Recognition of a Bacillaceae pathogenicity locus protein by a helical minibinder

The target is a protein from the Bacillaceae annotated as a pathogenicity locus, and the sequence used may be just one domain of it.

Target sequence: MKTKSMKRPKLPLTTEEKALLRKVKLKISDISRVDAEDLAIIINASYERALTLRGLAQFQMIPSIGVRLSEDLVYKLELYHLNDMKKMDGATLLNQLEEKLGYWTDPCVEDQLRCVIHHANHPNSDKQWHDFTDERKAFRKEYGYPISRPRKAWHDKRDG

The binder is a 64-residue protein with two helices joined by a loop.

Starting binder: QAPFSEEDLERAVKRVARRIARFLRRNGHGGGGHADDDDDEALRKMLRERIPPYLERRLAAMQQ

Computed backbone of the complex, before any changes:
Amino acid sequence: MKTKSMKRPKLPLTTEEKALLRKVKLKISDISRVDAEDLAIIINASYERALTLRGLAQFQMIPSIGVRLSEDLVYKLELYHLNDMKKMDGATLLNQLEEKLGYWTDPCVEDQLRCVIHHANHPNSDKQWHDFTDERKAFRKEYGYPISRPRKAWHDKRDG
Amino acid sequence: QAPFSEEDLERAVKRVARRIARFLRRNGHGGGGHADDDDDEALRKMLRERIPPYLERRLAAMQQ
Repeated sequence: MKTKSMKRPKLPLTTEEKALLRKVKLKISDISRVDAEDLAIIINASYERALTLRGLAQFQMIPSIGVRLSEDLVYKLELYHLNDMKKMDGATLLNQLEEKLGYWTDPCVEDQLRCVIHHANHPNSDKQWHDFTDERKAFRKEYGYPISRPRKAWHDKRDG
Repeated sequence: QAPFSEEDLERAVKRVARRIARFLRRNGHGGGGHADDDDDEALRKMLRERIPPYLERRLAAMQQ
């Protein structure tokens, strides 16, 4: 049997919080699967901070999903658990994210959102965000973007 | 607002301790043998120190 590779999420843990995790023999890679109330107790944090940390960890455990998208999900969209995303629509979620950001994003951001929703419904999937590119291109070719889409671009500064 | 009782604290300590210990065993953090009572007691002592401040923070958040 193949053992699933353990990812180590990038989390804004303080030095003290890391020490508290070590005292109970919990690894940072475990955080995505720990009850949020238990996590708050273990690291001496508020429930809200524990939800944030666990959410950031859960999203980063998804193949090809990194810390930057995870931060958008938690801080911009206030999404804290993968199970709450099962019935979401990727195109709609991209529109909501762009409204919160005030600019339109690199097209692969929608592919990543579609990937996250897919993994909410298929926890054992190996699909990565680029497996959703054709689906996104077909959808946007047919239906476009909402008229209210921000006009400012993510790359609006000269030469990235 | 009524303070949490010593009985409620011990119940919470036991519940959280069991969840953590089960999690650690299921995820391969324990050795191959039995968990000894000293490890369980150390965990419970730590939880007795951390649960009351957590409950205070939880109650304060609900009053907002």

The site combines the target's hydrophobic L20, V24, L26, V34, I41 and I42 with charged residues, including K25, D30, R33, E37 and D38, and a neighbouring stretch from N44 to Y47. All structures and binding effects described here come from prediction, not experiment. Substitutions are always in the binder, and each variant is compared with the current lead, initially the starting design.

The first variant combines F23Q, L24W, R50T and Y54N, and predicted binding is much weaker. No reliable pose emerges. In the starting design, F23 rests on target L26, D30, R33 and V34, while Y54 hydrogen-bonds to target E37 and lies against A40, I41 and Y47. Replacing both rings with small amides plausibly removes much of the interface, although the four effects cannot be separated.

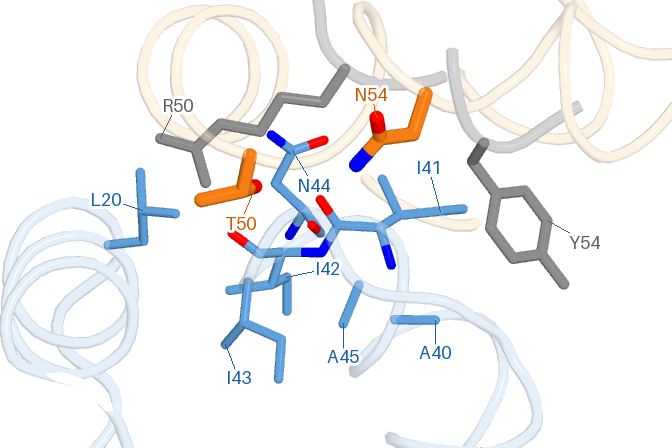
R50T and Y54N overlaid on the starting pose near target L20, I41 and I42, with old side chains gray, new ones orange and target residues blue. Each close-up shows one of several predicted models, with close polar atoms joined by dashes; some don't hold up in repeat predictions, and the text doesn't count them.

With R19H and I51F, predicted binding is also much weaker. Binder R19 had formed a salt bridge with target D38, and I51 had packed against target I41. Histidine is shorter and mostly uncharged, and phenylalanine needs more room, but without a dependable pose these explanations remain tentative.

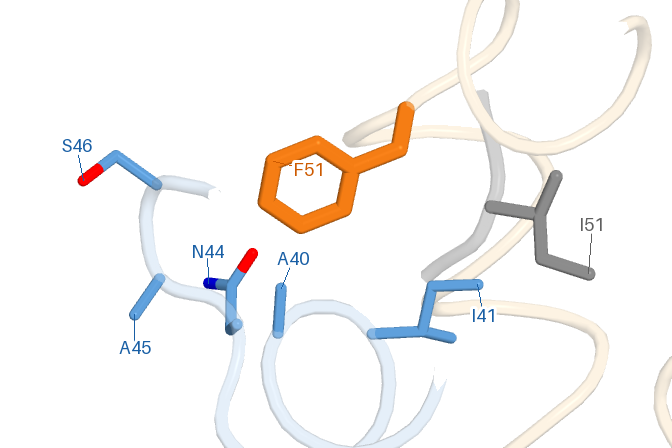
I51F beside target A40, I41 and N44.

M46L and R50L together strengthen predicted binding, and this variant becomes the current lead. Position 46 moves its contact from target V24 to L20 and K23. L50 gives up arginine's hydrogen bond to the backbone of target I42 but packs against I41, I42 and N44, and binder D39 gains a salt bridge with target K25. Leucine probably suits this greasy patch because it covers it without bringing a charge.

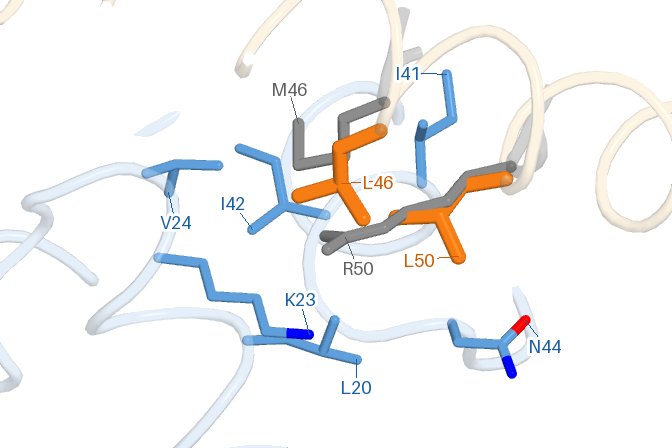
R50L and M46L among target L20, K23, V24, I41, I42 and N44.

Combining I20V, H29E, D39W and L46S weakens predicted binding. The smaller V20 and S46 only graze target I42 and K23, respectively. E29 loses histidine's hydrogen bond to target D30, an acid it may repel. W39 trades the salt bridge with target K25 for packing and a backbone hydrogen bond to V24, apparently too little compensation.

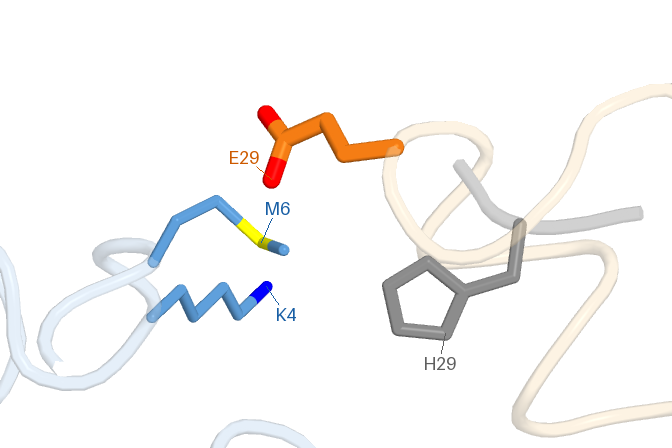
H29E, with the old binder overlaid on the new pose and target K4 and M6 drawn.

Predicted binding is weaker for L24H with I51A. H24 preserves leucine's contact with target K25 and adds a hydrogen bond to the backbone of V24, whereas A51 hardly reaches target I41. Lost hydrophobic contact at 51 is the likelier cause, though several contacts elsewhere also change.

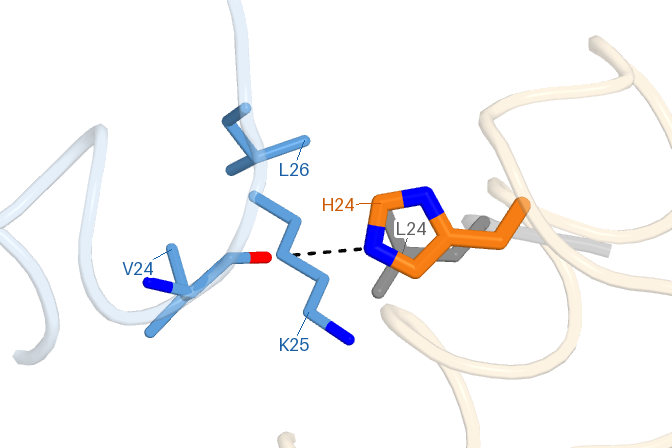
L24H next to target V24, K25 and L26.

R19F and R57K give much weaker predicted binding. F19 packs on target V34 instead of pairing with D38, a role that binder R15 takes up. R57 had hydrogen-bonded to target N44 and the backbone of A45, but K57 merely brushes N44. Lysine keeps the charge, yet lacks the broad guanidinium group that can serve several acceptors at once.

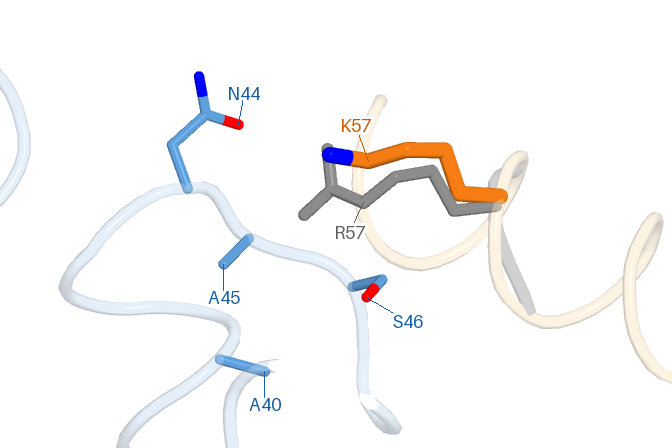
R57K beside target N44, A45 and S46.

The variant carrying E7R, R19N, H29R and P53N has stronger predicted binding and becomes the current lead. R29 forms a salt bridge with target D30 and a hydrogen bond to the backbone of K25, despite lying near the positive K27 and R33. N19 hydrogen-bonds to target D38, replacing a salt bridge. N53 hydrogen-bonds to target N44, which proline scarcely touched, and removing proline may also steady the second helix. R7 has no lasting contact. No one substitution can be given the credit.

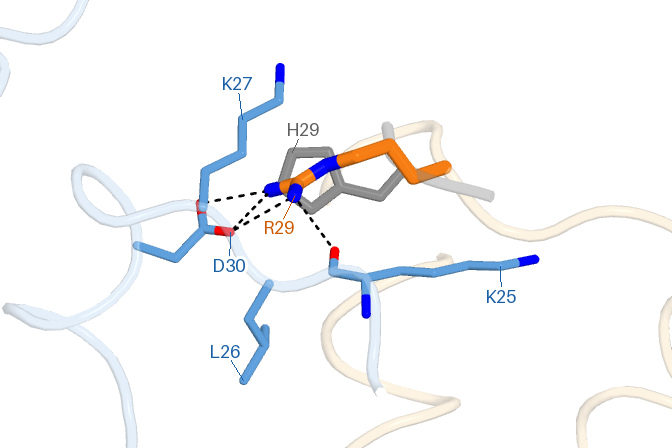
H29R with target K25, L26, K27 and D30.

I20T with D38R leaves predicted binding essentially unchanged, so the current lead stands. T20 touches target V24 and I42 only lightly, suggesting that isoleucine's packing on I42 is dispensable. Binder position 38 has no steady contact with either charge.

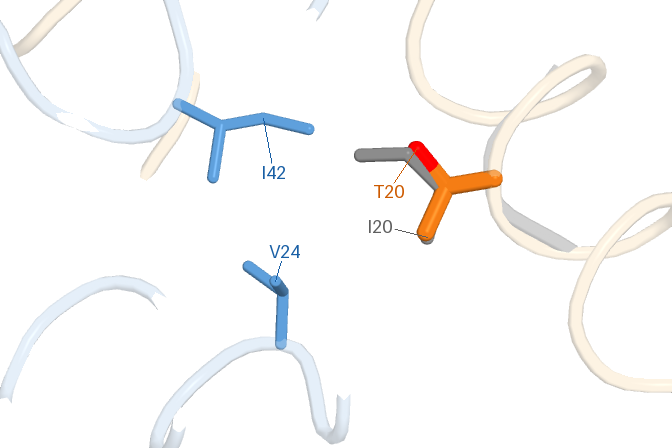
I20T near target V24 and I42.

For L24Q, L46I, R57K and R58W, predicted binding is much weaker. W58 leaves target Y47 for the N44 to S46 loop, where K57 again makes little contact. Q24 hydrogen-bonds to the backbone of target K25, and I46 keeps target K23 but loses L20. Binder L50 also comes off target I41 and I42, so the new hydrogen bonds seem a poor exchange for the lost packing.

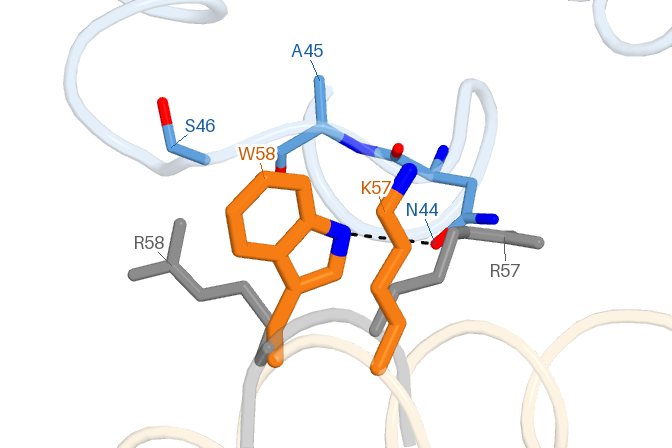
R58W and R57K by target N44, A45 and S46, with the old binder overlaid on the new pose.

Introducing V16A, N27D, L46F and I51L makes predicted binding much weaker. A16 has little contact, like the valine before it, and F46 adds target V24 to its partners. D27 turns a hydrogen bond with target R33 into a salt bridge, but sits near the like-charged D30. L51 loses target I41, hinting that side-chain shape matters here as well as hydrophobicity.

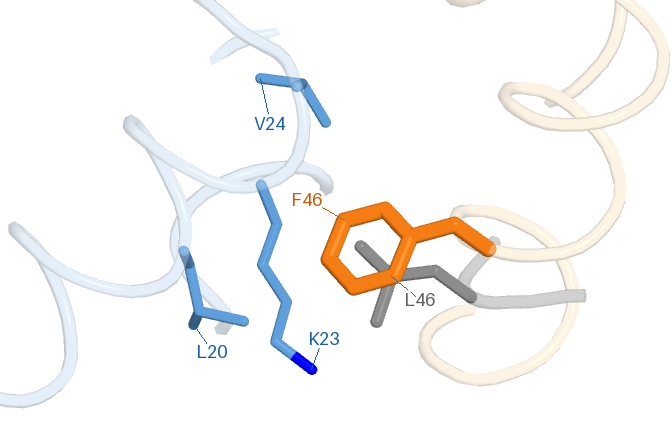
L46F against target L20, K23 and V24.

F23V, L24M, I51F and R58Y likewise yield much weaker predicted binding. V23 no longer reaches target L26, although M24 now does, and Y58 loses target Y47. F51 still packs on target I41, so that contact alone does not ensure a good fit. Binder N27 and R29 also lose hydrogen bonds, perhaps because the smaller residue at 23 seats this end differently.

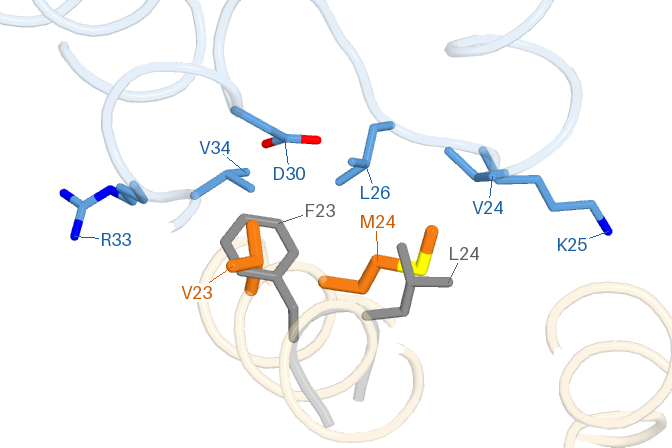
F23V and L24M facing target K25, L26, D30, R33 and V34.

Predicted binding is much weaker when I20V, F23L, L50R and R58Y are combined. V20 shifts from target I42 to L26, L23 misses target V34, and Y58 again has no steady partner. The restored R50 retains only target I41 of leucine's three contacts, consistent with a preference for a nonpolar residue there.

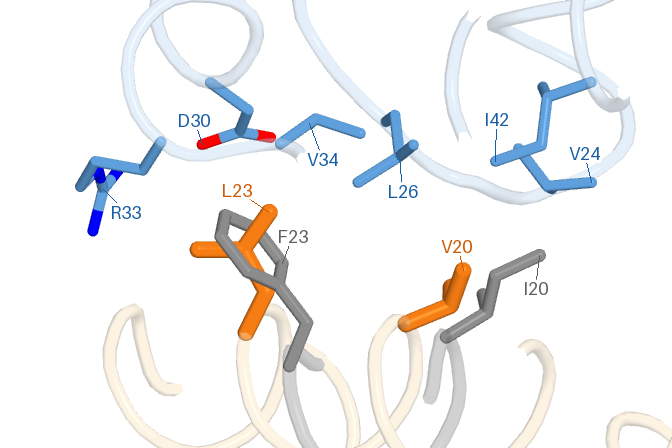
F23L and I20V near target L26, D30, R33, V34 and I42.

V16W with L43M produces much weaker predicted binding. No trustworthy pose is found. V16 had just skimmed target D38 and I41, and L43 had packed on target V24. Tryptophan may be too large for the gap at 16, but the methionine cannot be excluded as a cause.

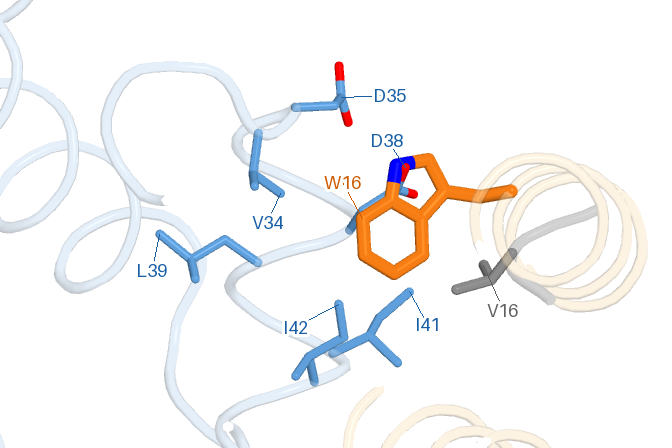
V16W overlaid on the lead's pose near target D38, I41 and I42.

D8E and L24H make no appreciable difference to predicted binding and are not kept. Position 8 has no steady contact before or after. H24 touches target K25 and L26 and hydrogen-bonds to the backbone of V24, while binder R29 loses its backbone hydrogen bond. This tolerance supports the inference that I51A caused the earlier loss with L24H.

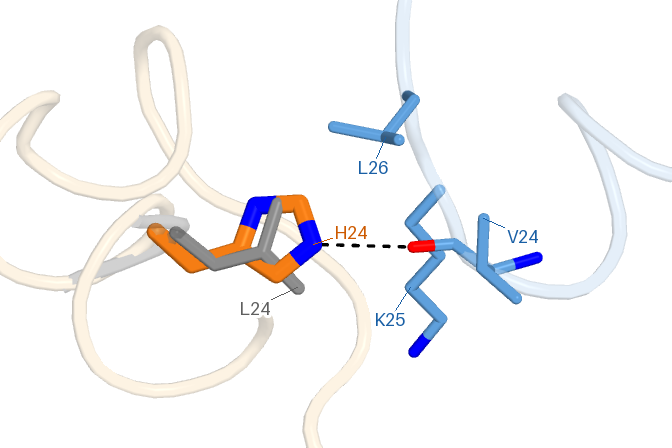
L24H alongside target V24, K25 and L26.

L50A and Y54I leave predicted binding much weaker. The binder shifts on the target. A50 loses the packing on target I41, I42 and N44, and I54 contacts only N44, giving up tyrosine's broad footprint and its hydrogen bond to target E37. The two larger side chains probably help hold the second helix in place.

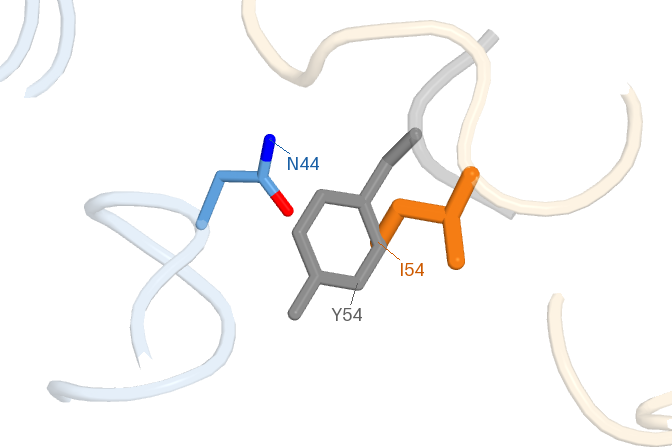
Y54I near target N44, with the old binder overlaid on the new pose.

With F23Q and I51Q, predicted binding is much weaker. The pose is again uncertain. Both substitutions put polar amides where hydrophobic side chains had covered target L26, V34 and I41, and burying an amide without hydrogen-bond partners is generally costly.

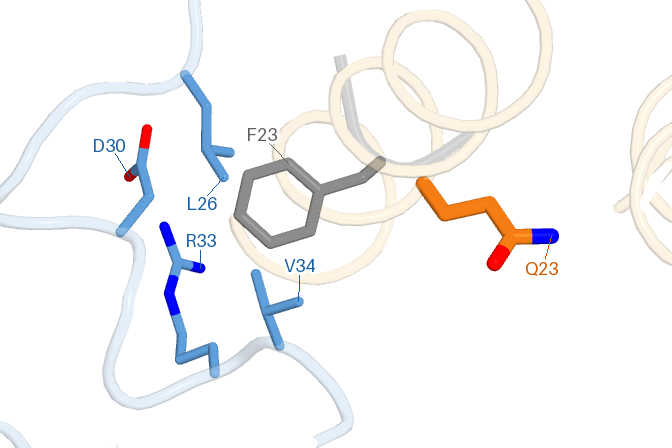
F23Q with target L26, D30, R33 and V34.

Q1G and A61E leave predicted binding about the same, and neither is retained. Position 1 has no steady contact in either form, and E61 only brushes target S46 and Y47, so both appear peripheral.

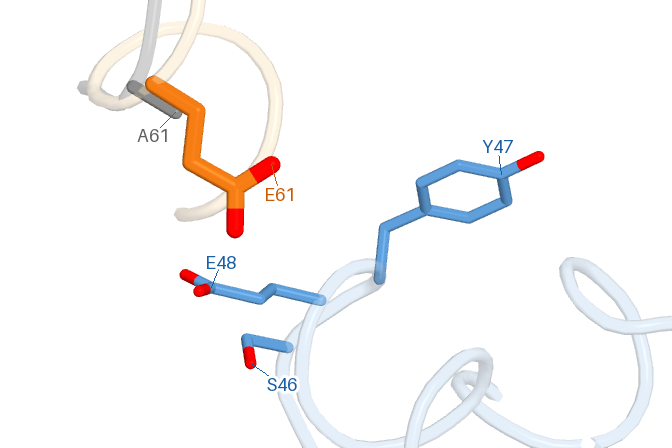
A61E near target S46, Y47 and E48.

The best design overall carries E7R, R19N, H29R, M46L, R50L and P53N. Its predicted binding is stronger than that of the starting design, and its interface is modelled with confidence.

Final binder: QAPFSERDLERAVKRVARNIARFLRRNGRGGGGHADDDDDEALRKLLRELIPNYLERRLAAMQQ

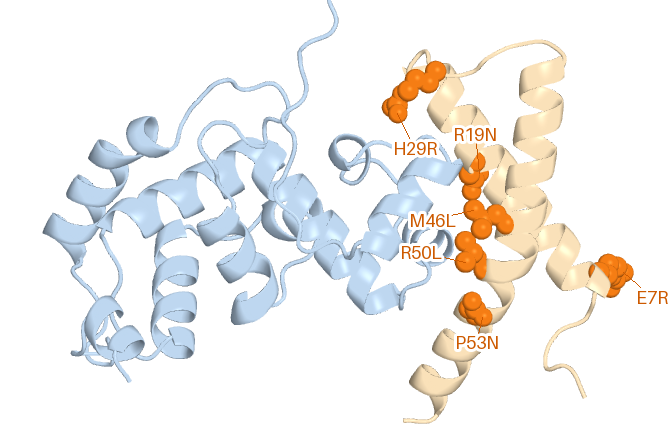
The final complex, with the target pale blue, the binder pale orange and side chains that differ from the start as orange spheres.

The predictions favor a hydrophobic centre with a polar rim, though the evidence comes from combined substitutions. Binder F23 covers target L26 and V34, L43 and L46 cover target L20 to V24, and L50 and I51 meet the target's I41 and I42 patch. Binder Y54 supplies both a ring for packing and a hydroxyl for target E37. At the rim, the favored residues are N19 for target D38, N27 for target R33, R29 for target D30, D39 for target K25, N53 and R57 for target N44, and R58 for target Y47.

Binder positions 1, 8, 38 and 61 appear permissive, as do threonine at 20 and histidine at 24. The predictions argue against smaller or polar residues at binder 23, any of the tested replacements for I51 or Y54, and undoing the leucine at 50. They also discourage lysine at 57, aromatics at 58, tryptophan at 16, and acids at 27 or 29, near target D30.